# Designing a minibinder against a PilZ domain-containing protein

The target was a PilZ domain-containing protein from Rhizobiaceae.

Target sequence: MHERRYQRSKSFLGAKIVFNGDHSAFDCIVKEISAGGALIKIENALSVPESFGLALSDGRRFECEVRWRRINSIGVEFLTAA

Starting binder sequence: SIIKKRILKIVNKKFKLYVKILEKASKKAKKTVNLFEKQYEKSKSLRDKTEILEDLVDLHIVVFKKKGDEKMVEEGKKQYDILDIFFDILNQ

Binding was never measured, and every structure and outcome described here came from computational prediction.

## Design 1: F36E, K66E and D84A

The predicted effect of F36E, K66E and D84A on binding, judged against the starting sequence, was a large reduction. Originally, binder Phe36 lay against target Ile71 and Asn72, while binder Lys66 and Asp84 formed salt bridges with target Glu43 and Lys10, respectively.

The variant could not be placed reliably on the target. Losing an aromatic contact and both charge pairs plausibly hurt, but the blame could not be divided. The starting sequence remained the working design.

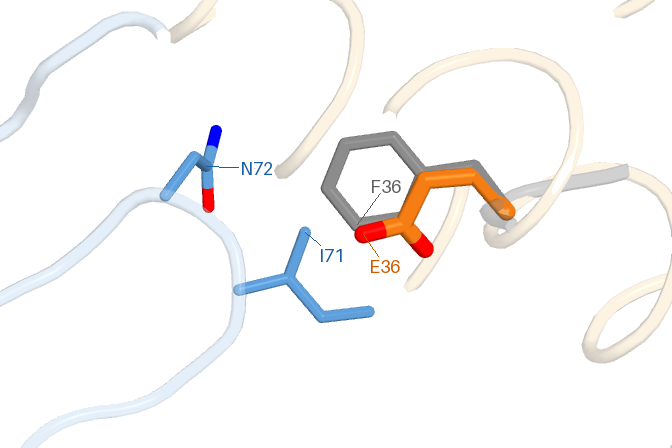
F36E overlaid on the earlier pose, with the old side chain in gray, the new one in orange, and target Ile71 and Asn72 in blue. Here and below, any dashes link polar atoms that lie close in one sampled model; the discussion ignores those that don't recur across predictions.

## Design 2: E51Y, L59N and D84Y

Predicted binding by the E51Y, L59N and D84Y variant trailed that of the working design. Binder Glu51 had lacked a stable partner, whereas Leu59 had rested against target Glu43 and binder Asp84 had paired with target Lys10. No dependable binding arrangement emerged. Positions 59 and 84 were the likelier culprits, because they had contacts to lose.

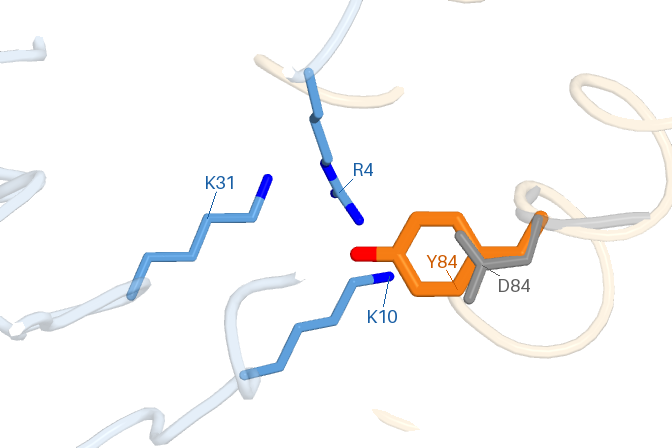
D84Y superimposed on the earlier pose, with target Arg4, Lys10 and Lys31.

## Design 3: K65Y

Predicted affinity for the K65Y variant went up sharply. On the binder's third helix, Lys65 had leaned on target Ile29. Tyrosine kept that contact and also reached target Gly14. Glycine has no side chain, so it may have left room for a flat ring to settle against the strand. Binder Asp55 lost its salt bridge to target Lys41, apparently an affordable cost. K65Y entered the working design.

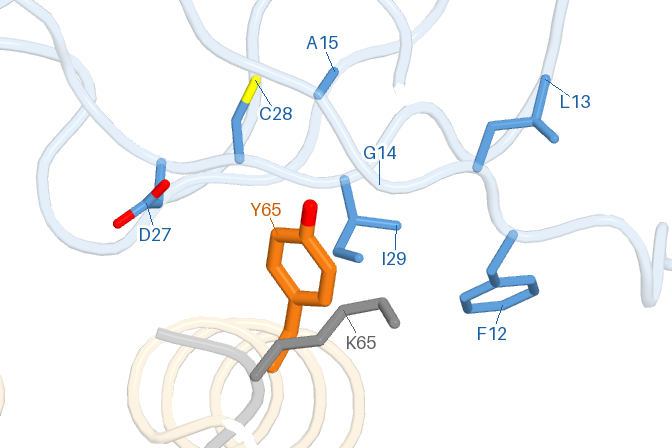
K65Y among target residues including Phe12, Gly14 and Ile29.

## Design 4: R47Y

With R47Y introduced, the computed affinity of the binder for the target fell. Arg47, on the binder's third helix, had only grazed target Arg4, and tyrosine found no lasting partner. These contacts did not explain the decline, and the change was dropped.

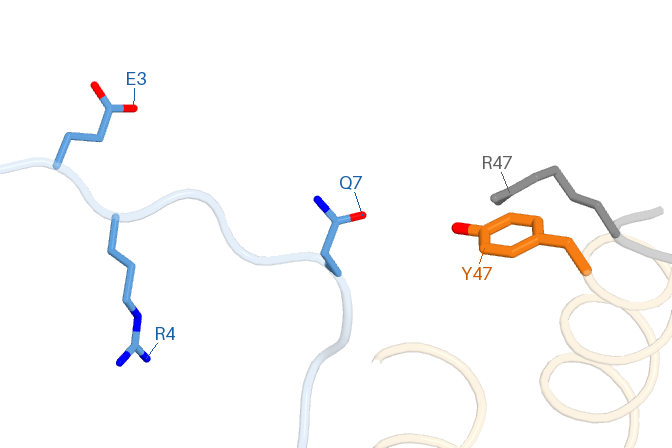
R47Y with target Glu3, Arg4 and Gln7.

## Design 5: D48S

The modelled effect of D48S was a large loss of binding relative to the working design. Binder Asp48, also on the third helix, had made no consistent contact with the target, yet the serine variant could not be positioned with confidence. Aspartate might have supported the binder's fold or charge balance, but the contacts offered no answer. Asp48 stayed.

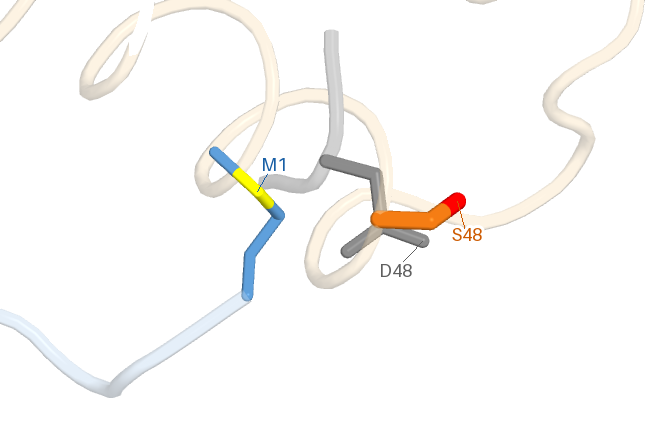
D48S laid over the earlier pose, with target Met1.

## Design 6: K77E

The K77E variant fell short of the working design in predicted binding. At this position on the binder's fourth helix, both lysine and glutamate lay against target Phe12, so no lost contact accounted for the result. Charge reversal may have been unfavorable on a helix already carrying Asp81 and Asp84. Lysine was retained.

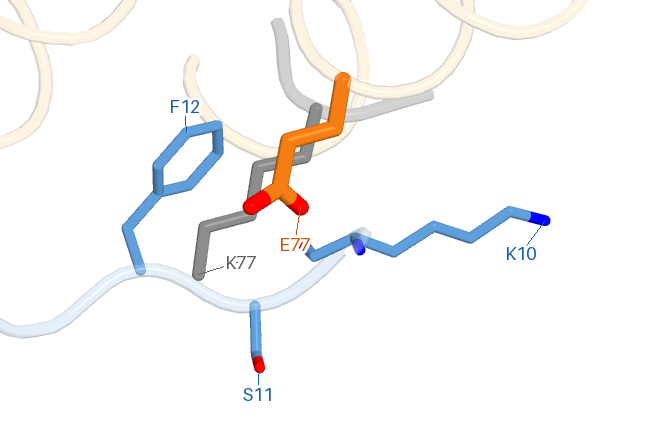
K77E with target Lys10, Ser11 and Phe12.

## Design 7: Y80S

Predicted affinity for the Y80S variant climbed substantially. Tyr80, on the binder's fourth helix, had rested against target Phe12 and Lys31. Serine still touched Phe12 and added hydrogen bonding to target Lys10, including through the backbone. Elsewhere, binder Asp55 regained its salt bridge with target Lys41, while binder Asp84 and Phe87 lost their contacts with target Arg8.

A small polar side chain probably let the helix sit more comfortably against this target loop. Y80S joined K65Y in the working design.

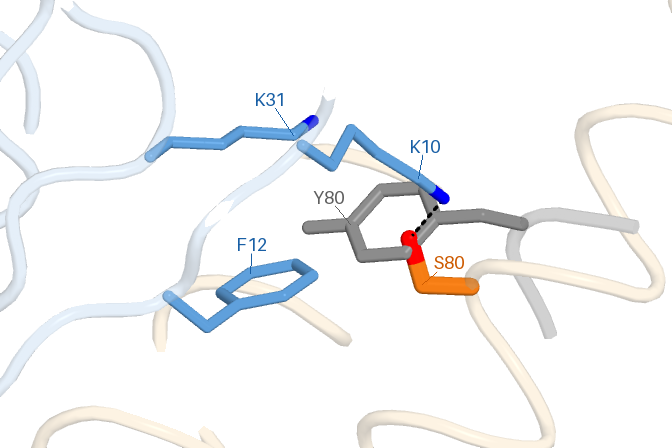
Y80S with target Lys10, Phe12 and Lys31.

## Design 8: R47Y

With R47Y introduced into the updated working design, modelled affinity held steady. Binder Arg47 had no persistent partner here, whereas tyrosine lay against target Met1 and His2 and hydrogen-bonded to the Met1 backbone. Chain ends are often mobile, which may have limited the value of these contacts.

The same change had been unfavorable before Y80S, a reminder that an outcome can depend on the surrounding sequence. It was not kept.

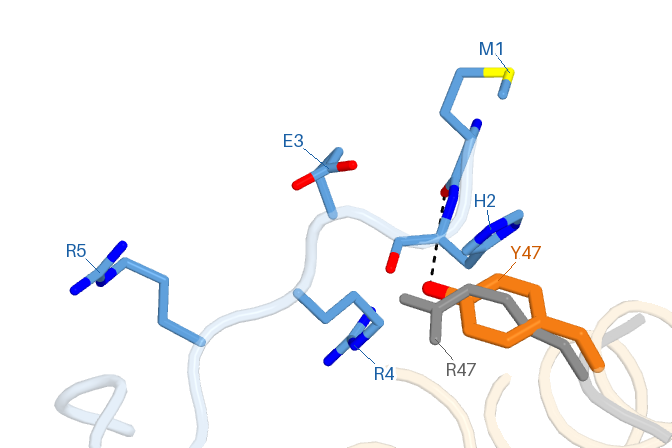
R47Y with target residues Met1 through Arg5.

## Design 9: N91D

The effect of N91D on predicted binding was neutral. Neither asparagine nor aspartate engaged the target steadily from this end of the binder's fourth helix. A salt bridge appeared between binder Asp88 and target Arg8 without evident benefit, and the working design was unchanged.

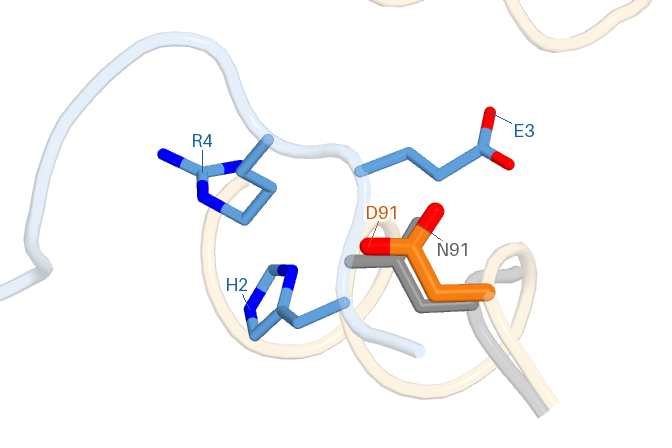
N91D with target His2, Glu3 and Arg4.

## Design 10: E51W, V62P and S80I

Computed binding by the E51W, V62P and S80I variant lagged far behind that of the working design. Binder Glu51 had been unengaged, but Val62 had nestled against target Ile29, Lys41 and Ile42, and binder Ser80 had bonded to target Lys10.

No trustworthy placement was found for the variant. Proline could have distorted the third helix, and isoleucine lacked serine's hydroxyl, though neither effect was isolated. All three changes were discarded.

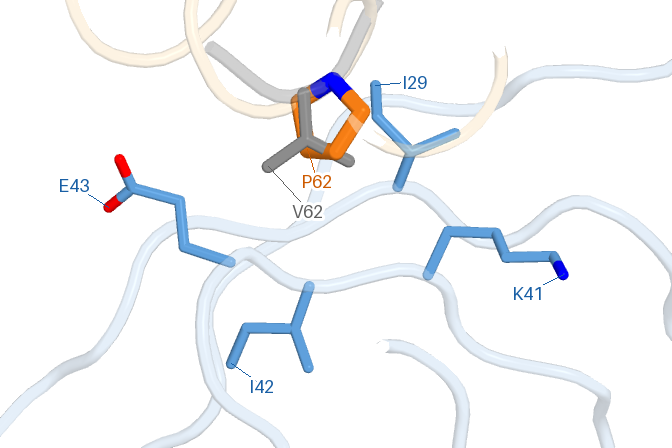
V62P with target Ile29, Lys41, Ile42 and Glu43.

## Design 11: A29S, T32S and F36Y

Predicted affinity for the A29S, T32S and F36Y variant went up. All three positions lay on the binder's second helix. Ala29 had only brushed target Glu43, whereas serine hydrogen-bonded to it. Binder Thr32 had touched target Ile71 and bonded to the Glu43 backbone, but its replacement bonded to target Asn72 instead. Binder Tyr36 preserved phenylalanine's contacts with target Ile71 and Asn72 while adding a hydrogen bond to the latter.

Target Asn72 also gained contact with binder Leu59 and lost a backbone hydrogen bond with binder Asp55. Hydroxyl groups seemed to suit these polar loop residues, although no single change could be credited. All three were carried forward.

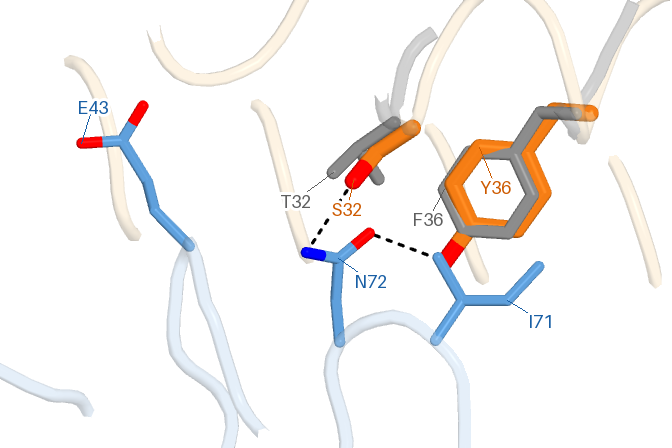
T32S and F36Y with target Glu43, Ile71 and Asn72.

## Design 12: E51Y

With E51Y introduced, expected affinity stayed about level. Glutamate at this third-helix position had no regular partner, and tyrosine reached target His2, again a contact near the chain end that brought no clear gain. The change was not adopted. Its neutrality suggested that L59N or D84Y had caused the loss in Design 2, although the background had since changed.

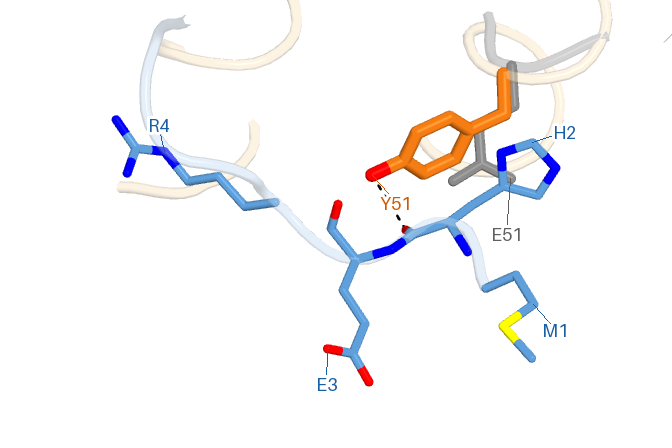
E51Y with target Met1, His2, Glu3 and Arg4.

## Design 13: Y36Q, Q39Y and E51K

Judged against the working design, the combined effect of Y36Q, Q39Y and E51K on modelled binding was neutral. Binder Gln36 only skimmed target Ile71 and Asn72, giving up tyrosine's close fit and hydrogen bond. Binder position 39 lost its faint contact with target Ile71, and the new Lys51 sat near the similarly charged target Lys41.

These contacts looked poorer and did not explain the even outcome. Compensation among the changes remained possible, and none was kept.

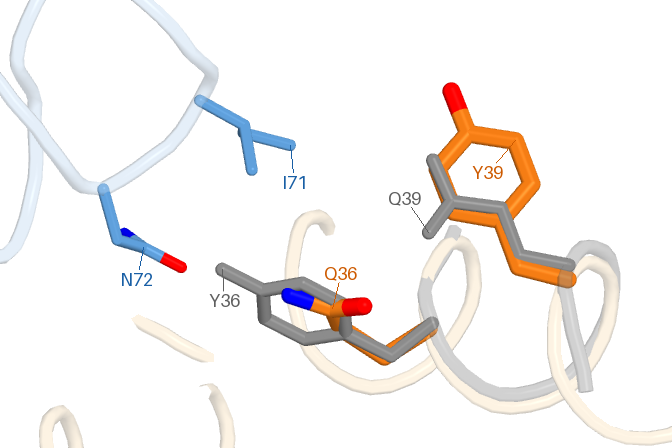
Y36Q and Q39Y with target Ile71 and Asn72.

## Design 14: V62S

Predicted binding by the V62S variant was weaker than that of the working design. Binder Val62 had fitted against target Ile29, Lys41 and Ile42, and serine exchanged that packing for a hydrogen bond to the Lys41 backbone. The bond probably could not repay the lost hydrophobic contact, so valine stayed.

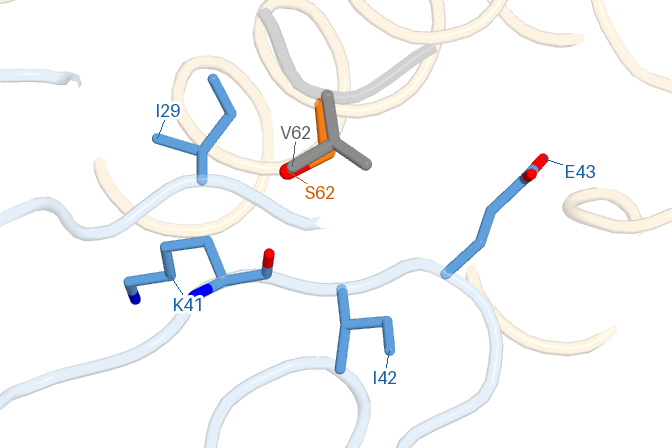
V62S with target Ile29, Lys41, Ile42 and Glu43.

## Design 15: V62W

Predicted affinity for the V62W variant went down. Tryptophan kept valine's contacts with target Ile29 and Ile42, left Lys41, spread onto Cys28 and Glu43, and hydrogen-bonded to the Asp27 backbone. Meanwhile, target Glu43 lost its interactions with binder Ser26, Val63 and Lys66, the last of which switched its salt bridge to target Asp27. The large ring apparently gained contacts at its neighbors' expense, and it was set aside.

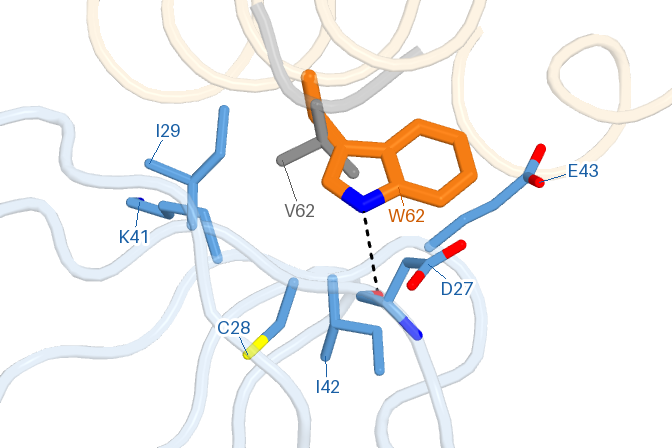
V62W with target Asp27, Cys28, Ile29, Lys41, Ile42 and Glu43.

## Design 16: L59D

With L59D introduced, computed affinity fell. Leu59, on the binder's third helix, had lain against target Glu43 and Asn72. Aspartate touched and hydrogen-bonded to Asn72 but left Glu43. Binder Ser29 also lost its bond to target Glu43, and binder Tyr36 lost its hold on target Asn72. The new carboxylate may have repelled the glutamate while competing for the asparagine. Leucine was retained.

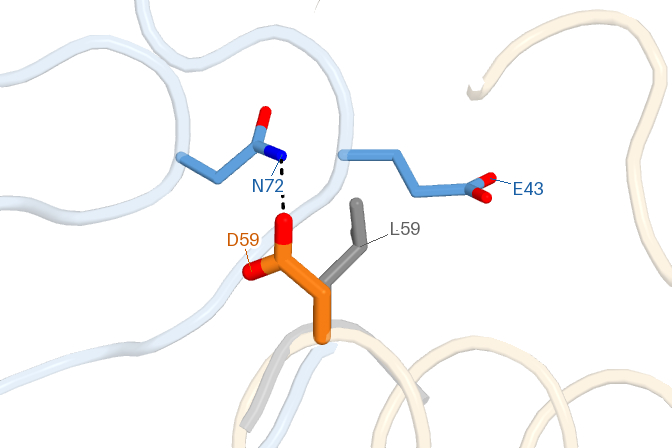
L59D with target Glu43 and Asn72.

## Design 17: Y36L, R47E and V62L

The predicted effect of Y36L, R47E and V62L on binding was a reduction. Binder Leu36 touched target Ile71 but no longer Asn72, and binder position 47 remained unengaged. Binder Leu62 kept target Ile29 and Ile42 while trading Lys41 for Cys28 and Glu43.

Nearby contacts shifted as well. Target Asn72 lost binder Ser32 and Leu59 but regained binder Asp55, while target Glu43 gained binder Ser32 and lost binder Val63. Extra bulk at position 62 may have contributed, as suspected for tryptophan, but the changes were not separated and none was kept.

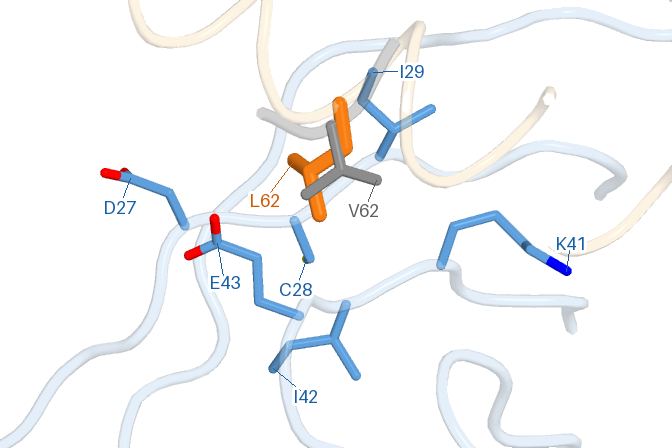
V62L with target Asp27, Cys28, Ile29, Lys41, Ile42 and Glu43.

## The resulting binder

Design 11 was the best overall, carrying A29S, T32S, F36Y, K65Y and Y80S. Its predicted binding was far better than that of the starting sequence, and its interface was modelled with confidence.

Final binder sequence: SIIKKRILKIVNKKFKLYVKILEKASKKSKKSVNLYEKQYEKSKSLRDKTEILEDLVDLHIVVFYKKGDEKMVEEGKKQSDILDIFFDILNQ

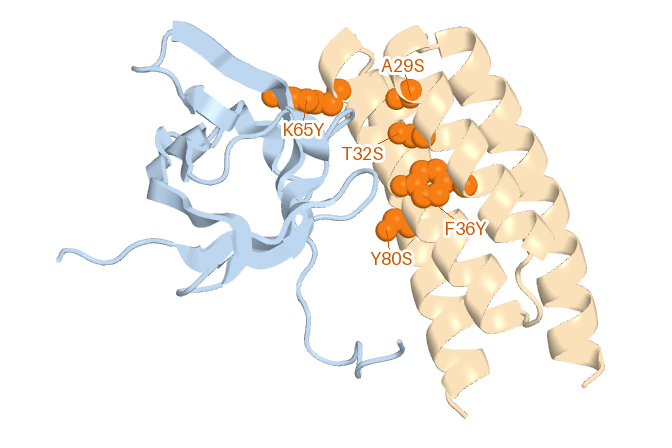
The whole final complex, with the target in pale blue, the binder in pale orange, and side chains that differ from the start as orange spheres.

## What this target wanted from a binder

The predictions favored a third helix with a hydrophobic center, in which binder Ile61, Val62 and Tyr65 covered target Ile29. Position 62 was best served by a compact nonpolar side chain, and position 65 by an aromatic ring reaching target Gly14. Complementary charges flanked this center: binder Glu54, Asp55 and Asp58 faced target Lys31 and Lys41, and binder Lys66 paired with target Glu43.

Around target Glu43, Ile71 and Asn72, the favored binder combined hydroxyl groups at positions 26, 29, 32 and 36 with nonpolar Leu35, Leu59 and Val63, although Tyr36 was replaceable in one combination. Beside target Lys10 and Phe12, the predictions preferred a small polar serine at binder position 80 and lysine over glutamate at 77, with binder Asp81 and Asp84 supplying salt bridges.

The predictions argued against serine or tryptophan at binder position 62, aspartate at 59, and serine in place of Asp48, despite that residue's lack of a stable target contact. Proline at 62 and charge reversal at 66 were also suspect, though tested only alongside other changes. Extra contacts with the target's N-terminal residues brought no predicted gain.